The target is the bacterial transcriptional repressor NrdR.

Target sequence: MRCPFCRSDNDRVIDSRAGDDGASIRRRRECLSCKKRFTTYERFERQFLAVVKKDGEKEPFDRDKIKRGLAKACWKRPVTEDDIEGVITTLETELYGAYESELPSGVLGARLMELLRHLDQVAYVRFASVYREFKDVRDFVDELEPILAESYRSQQGTKSTQSEGAAAPSDLS

Starting minibinder sequence: SFLDDLRDFMIFLAIAARRGVSPADIFEFFLFQDPDDEETEELWESMQRELEAISRRRRAARQ

In silico complex, binder last:
Amino acid sequence: MRCPFCRSDNDRVIDSRAGDDGASIRRRRECLSCKKRFTTYERFERQFLAVVKKDGEKEPFDRDKIKRGLAKACWKRPVTEDDIEGVITTLETELYGAYESELPSGVLGARLMELLRHLDQVAYVRFASVYREFKDVRDFVDELEPILAESYRSQQGTKSTQSEGAAAPSDLS
Amino acid sequence: SFLDDLRDFMIFLAIAARRGVSPADIFEFFLFQDPDDEETEELWESMQRELEAISRRRRAARQ
């Protein structure tokens, strides 16, 4: 590479080490023209990814904008900044692995809903209500039913014999 | 509670509708909001303040 001291493009790598938990490679270089030593870092370059809105307009995928939007969806919920960062990291890994240059905003929204469902169910329903444009209370009930069914099934896992034989008393507590 | 927080969000959607902010607009806010758009941030905060005022009155009325 071009030397930062004499601008000659003639160097050799004298040492290479992993840095940033393997996210970069640190190289010690020596300029063969001026003999000065300098350090360079190599990092993965993320490719450009665009989000295509419903109207056909495109915006760059921007993790910081999505992170701020998730914080708004999670207001007054027991969700930390680390929890949100984890969602964003997972989202990035999936999207950059599956898409080369662009993805529909609907796909982005659907992926976020799946991740939020496992993080906080209120935030999930808030996000789902705007993503699916809920009109009334029935839309909320329909979204809640699978969540309630999962909770019931978890409890039923300890009472499965109830469904095979004599009727058990209903739990009224 | 879960139901109280959902009810509050339904009230938030009603506040937004009165101000001409649709669910599609809110979805776009969640994904694409520009932090330098002070007008949009102020609108969001104003809606949150109205929600908080309504929530305080509802809690007081239960007493």

All structures and binding effects described here are computed predictions that only experiments could confirm.

The first candidate makes the substitution L51F in the starting binder, our initial working design, and scores far below it. Binder L51, on helix 3, rests against target W75. With phenylalanine there, the binder has no reliable predicted placement, so a rigid ring may fit poorly beside the tryptophan.

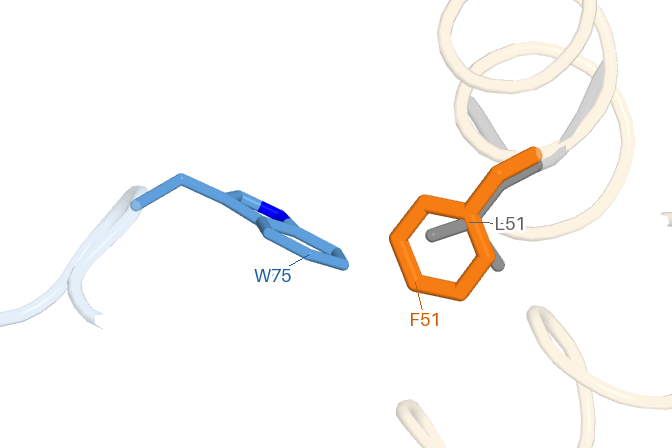
L51F near target W75, overlaid on the earlier pose, with the old side chain gray, the new one orange and target residues blue. Throughout, dashed lines are the polar contacts of just the one model drawn; a bond that most other predictions lack is treated as absent in the text.

With F27V, predicted binding is much weaker. Binder F27 reaches from helix 2 to target G109, F127, V130 and Y131, a largely hydrophobic patch. The variant yields no dependable complex, plausibly because valine is too short to fill the space the ring occupies.

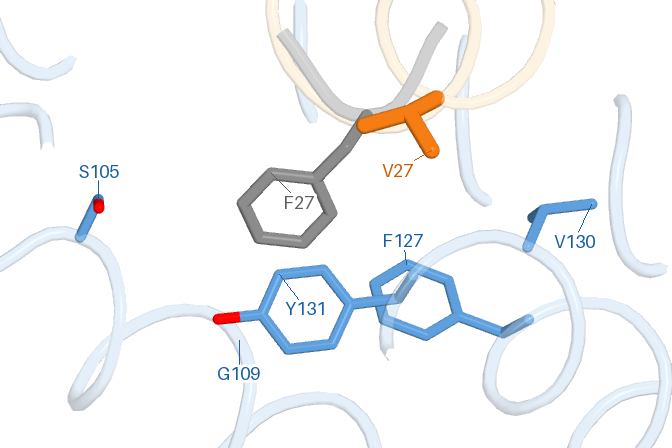
F27V among target S105, G109, F127, V130 and Y131.

D5W underperforms badly in silico. On helix 1, binder D5 forms a salt bridge with target R77 and lies against V122. Tryptophan removes the charge and adds considerable bulk, and either change could explain why the binder's position becomes uncertain.

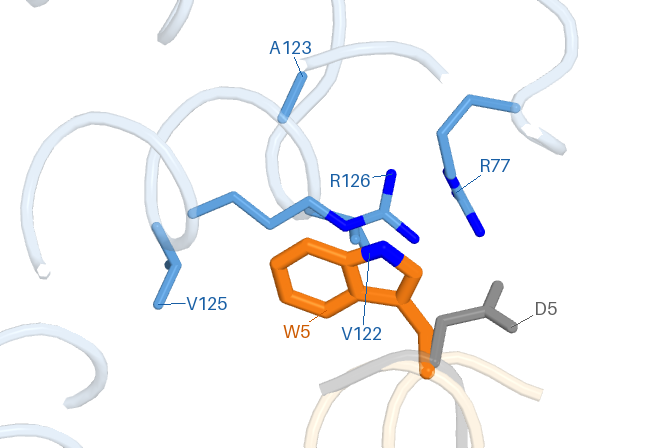
D5W overlaid on the earlier pose, near target R77, V122 and R126.

The D34Y candidate scores far below the working design. Binder D34 sits in a loop and only grazes target K65, which hardly explains why the variant cannot be placed convincingly. One possibility is that a negative charge near the lysine helps even without close contact.

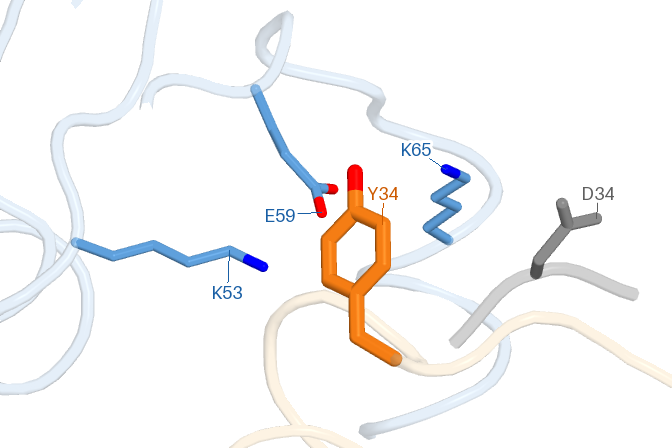
D34Y overlaid on the earlier pose, with target K53, E59 and K65.

Q48N weakens predicted binding. This helix 3 substitution keeps the amide but shortens the side chain by one carbon. Both versions merely brush target W75, so the contacts do not account for the difference.

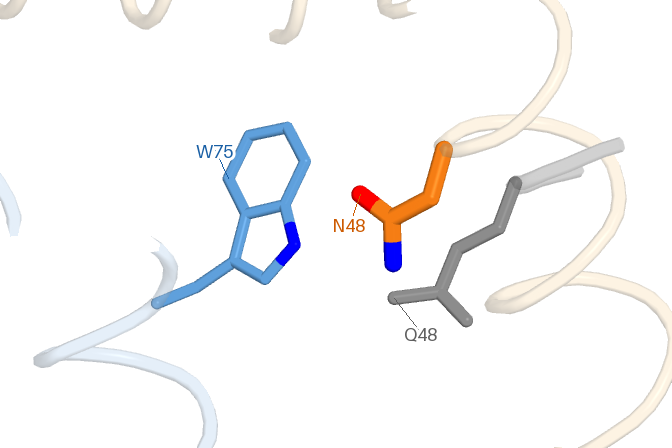
Q48N beside target W75.

M10V+L51F underperforms by a wide margin in silico. Binder M10 normally meets target F140, and binder L51 meets target W75, but the variant has no trustworthy pose. Because L51F is already very costly alone, this pair says little about valine at position 10.

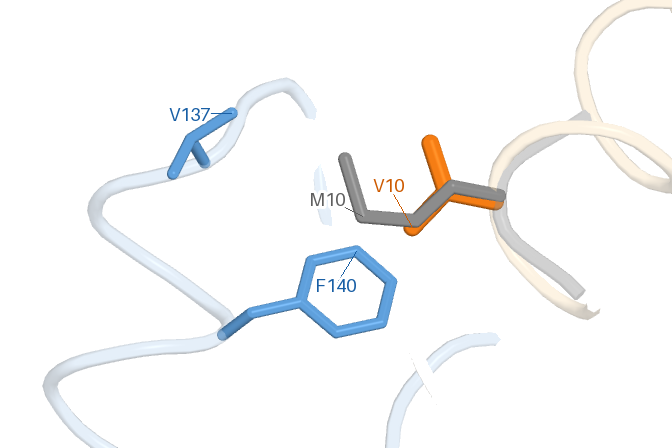
M10V overlaid on the earlier pose, near target V137 and F140.

For L6F, predicted binding is far weaker. Binder L6, on helix 1, nestles among target V122, V125 and L144. Phenylalanine is also hydrophobic, yet the prediction settles on no clear complex, suggesting that this site selects for size and shape as well.

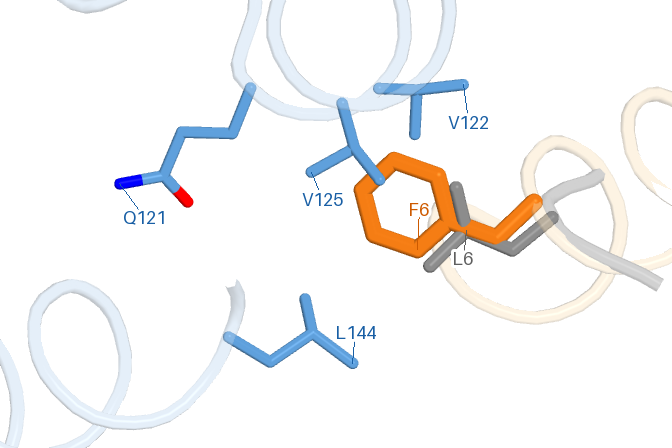
L6F overlaid on the earlier pose, among target Q121, V122, V125 and L144.

E28Q scores far below the working design. Binder E28, on helix 2, lies along target K53 and forms a salt bridge with it. Glutamine has almost the same shape but no charge, so the loss of a credible pose points to the charge as the useful feature.

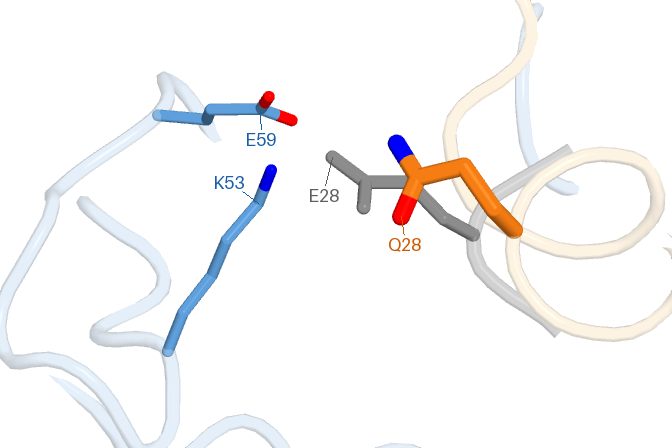
E28Q with target K53 and E59.

A24K makes predicted binding much weaker. Binder A24, also on helix 2, makes only glancing contact with target E133. A lysine might be expected to pair with that glutamate, but no reliable complex emerges, and the contacts leave the reason open.

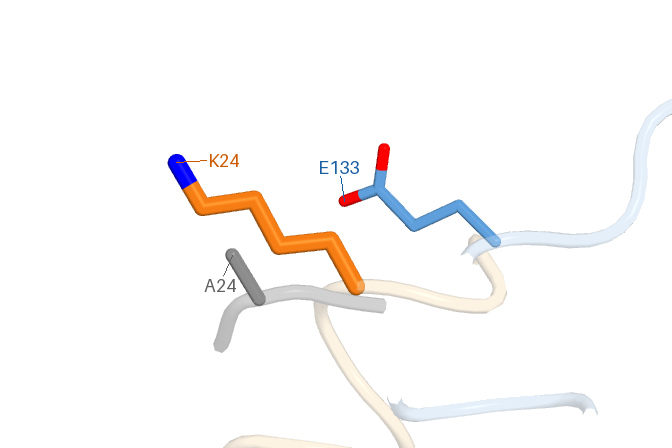
A24K beside target E133.

The L6M+F30M candidate underperforms heavily in silico. Binder L6 contacts target V122, V125 and L144, while binder F30 spans target G69, K72, A73, F127 and V130. Flexible methionines may fill these sites less snugly, but the variant's placement is uncertain and the two effects cannot be separated.

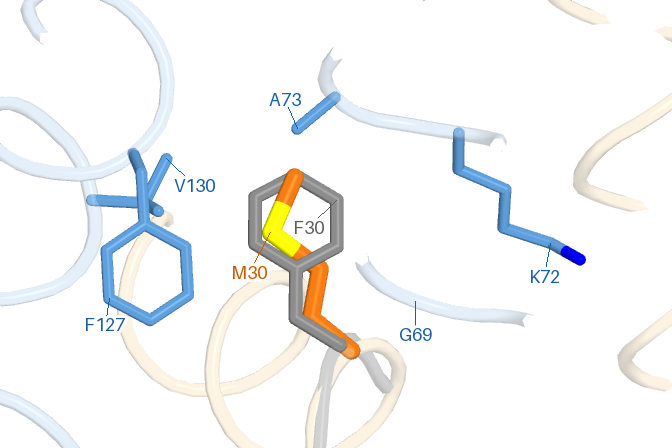
F30M among target G69, K72, A73, F127 and V130.

F30M+F32E scores far below the working design. Along with the ring at position 30, the binder loses the one that covers target V51, K53, E59 and S105, and no convincing pose remains. The new glutamate could also repel target E59. Neither substitution is tested alone, so neither can take all the blame.

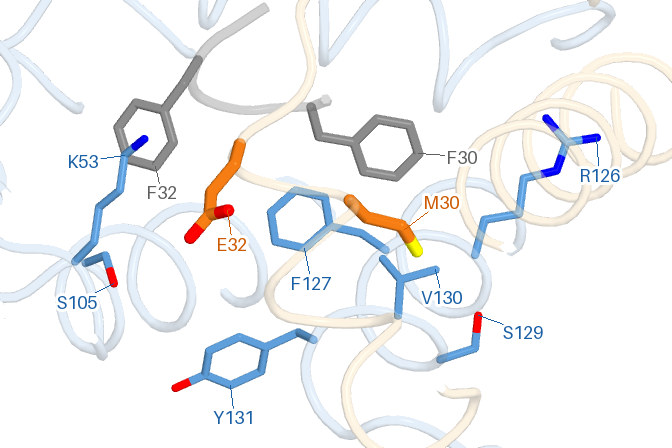
F30M+F32E overlaid on the earlier pose, with target K53, S105, F127 and V130.

Predicted binding is much weaker with M10W+F12W. On helix 1, binder M10 touches target F140, whereas binder F12 has no consistent partner on the target. The binder can no longer be positioned with confidence, perhaps because one or both tryptophans crowd their surroundings.

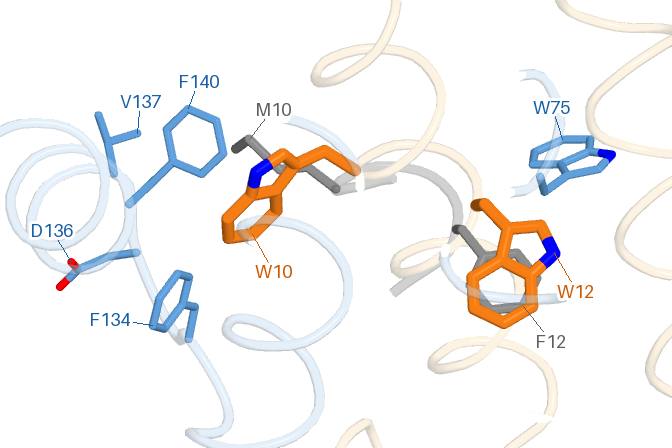
M10W+F12W near target W75, F134, V137 and F140.

P23I+E52D underperforms sharply in silico. Binder P23, on helix 2, sits against target V130 and E133, and binder E52, on helix 3, forms a salt bridge with target K76. Isoleucine lacks proline's backbone constraint, and aspartate has less reach than glutamate. Either could matter, but there is no dependable structure to inspect.

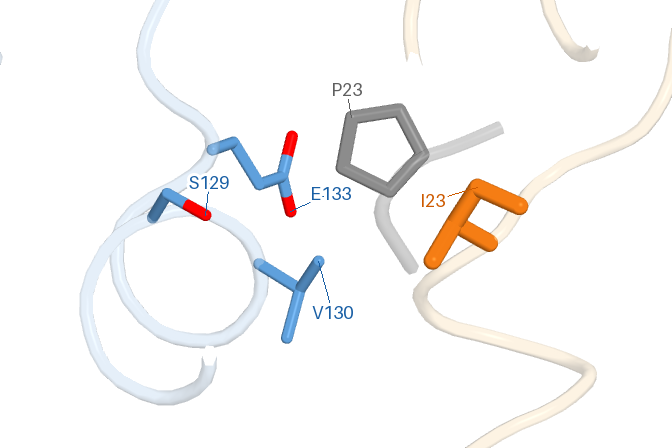
P23I overlaid on the earlier pose, near target S129, V130 and E133.

E41D+L51M outperforms the starting sequence in silico and replaces it as the working design. Both helix 3 positions keep their partners: binder D41 retains the salt bridge to target K72, and binder M51 still rests on target W75. The new contacts appear on helix 1, where binder M10 reaches target V137 and binder L13 reaches target F140. Methionine may adapt to the tryptophan in a way phenylalanine cannot, although the gain belongs to the pair.

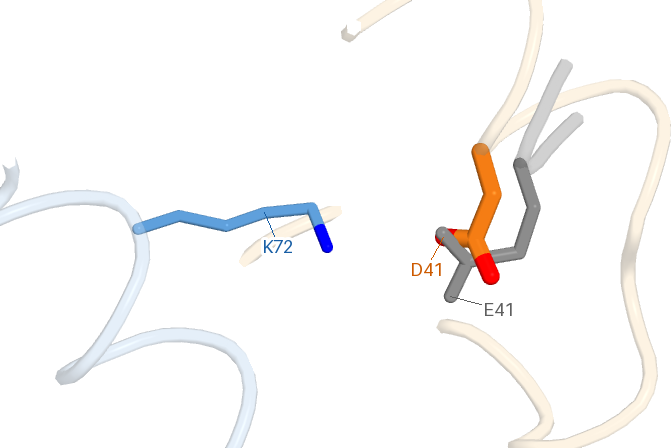
E41D beside target K72.

F32Y scores far below this new working design. Tyrosine keeps the ring's contacts with target V51, K53 and E59, but the interface shifts elsewhere. Binder Q33 now meets target R68 and K72, while the newly gained contacts of binder M10 and L13 disappear. The extra hydroxyl may be hard to accommodate, though the local contacts alone do not explain so large a drop.

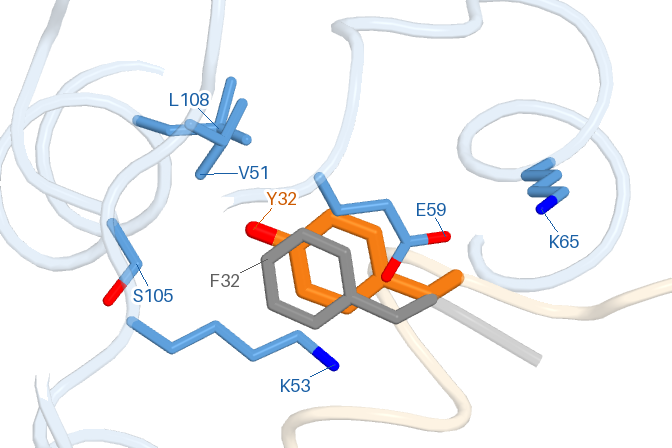
F32Y among target V51, K53, E59 and S105.

With F29I, predicted binding is stronger, and the substitution joins E41D+L51M in the working design. Binder F29, on helix 2, has no lasting contact with the target, whereas isoleucine lies against target K72. The hydrocarbon stem of a lysine offers a useful packing surface, which may explain the gain. It comes despite the loss of contacts from binder F2, M10 and L13 to target L144, V137 and F140, respectively.

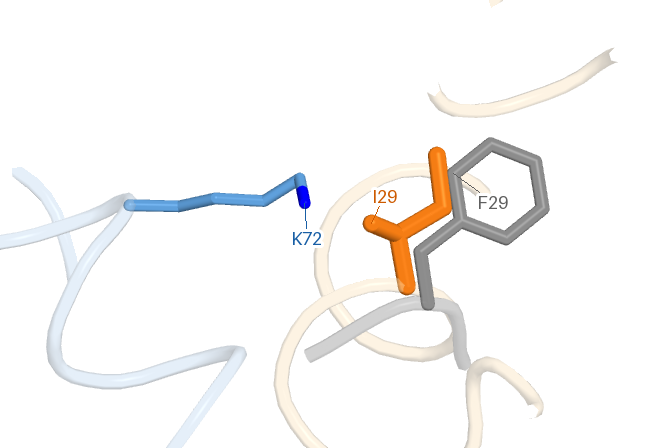
F29I beside target K72.

F2N+F27I scores about level with the working design and is not carried forward. Binder F2 contacts target Q121, V122, I147 and L148; asparagine keeps only V122 but adds a hydrogen bond to target R77. Binder I27 holds on to target F127, V130 and Y131 while losing G109, and binder D5, E28 and F32 each give up some packing. Isoleucine may fill this patch better than the smaller valine, or the new hydrogen bond may offset a loss.

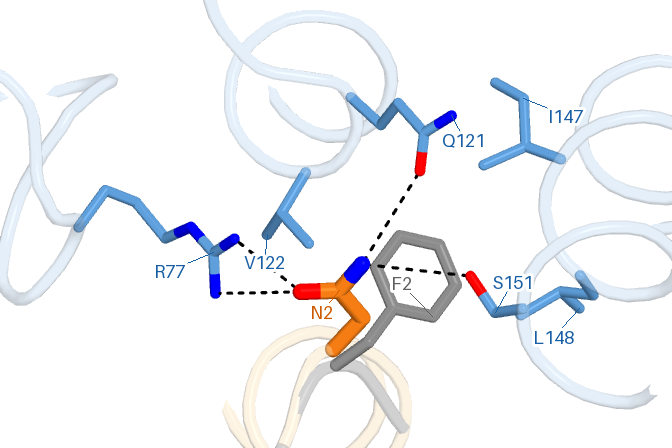
F2N near target R77, Q121, V122, I147 and L148.

D34Q underperforms greatly in silico. In the current working design, binder D34 forms a salt bridge with target K65, whereas glutamine only skims target K65, R68, G69 and K72. Since tyrosine also fares poorly here, the simplest inference is that this loop position needs its negative charge.

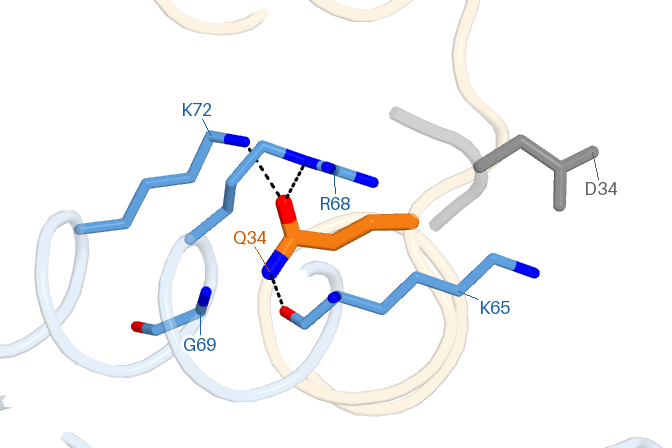
D34Q with target K65, R68, G69 and K72, the old binder overlaid on the new pose.

F9W scores above the working design and is kept. Binder F9, on helix 1, leans on target R126. Tryptophan preserves that contact, extends to target F140 and forms a hydrogen bond with target S129. Its larger ring system and its NH donor, which phenylalanine lacks, probably suit this mix of polar and hydrophobic neighbours. Nearby, binder F2 trades target I147 for L144.

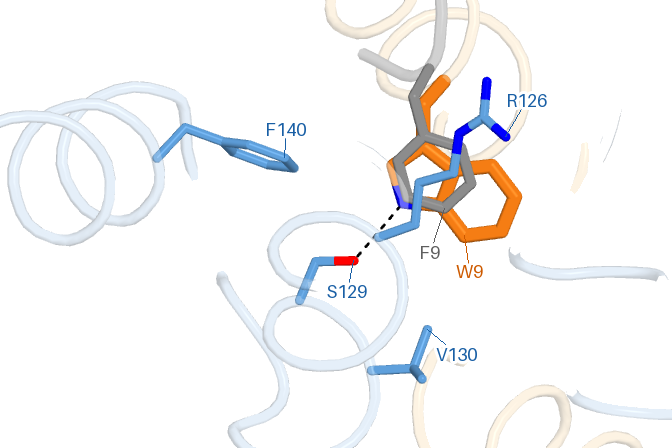
F9W among target R126, S129, V130 and F140.

The best design overall carries F9W+F29I+E41D+L51M. Its predicted binding is far stronger than that of the starting sequence, and its interface is modelled with confidence.

Final sequence: SFLDDLRDWMIFLAIAARRGVSPADIFEIFLFQDPDDEETDELWESMQREMEAISRRRRAARQ

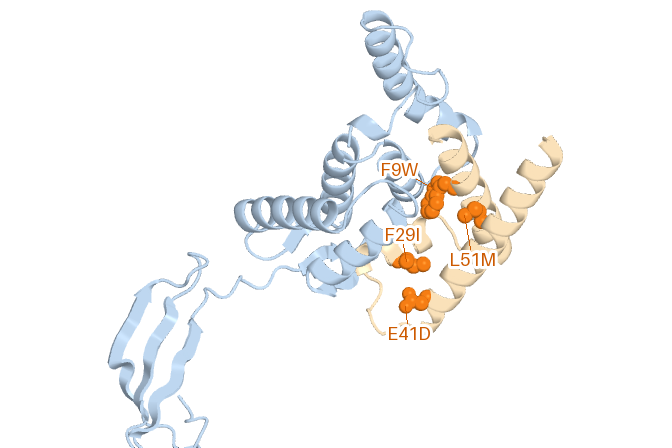
The whole final complex, with the target pale blue, the binder pale orange and the side chains that differ from the start as orange spheres.

Against NrdR, the predictions favor a hydrophobic helix 2 on the binder, with I26, F27, F30 and L31 gathered around target F127 and V130. Position 27 appears to need more bulk than valine offers, though isoleucine is tolerated alongside F2N. On the same helix, isoleucine is preferred at position 29, against target K72, and phenylalanine at position 32, over target V51 and K53. On helix 1, the favored residues are leucine at position 6 and tryptophan at position 9, where it can both pack and hydrogen-bond. On helix 3, methionine at position 51 suits target W75, at least in combination with binder D41.

Around these hydrophobic contacts, the predictions favor acidic binder residues facing basic target residues: D5 with R77, E28 with K53, D34 with K65, D41 with K72 and E52 with K76. They argue against removing the charge at binder positions 5, 28 or 34, placing phenylalanine at 6 or 51, putting lysine at 24, shortening the glutamine at 48, or adding a hydroxyl to the ring at 32.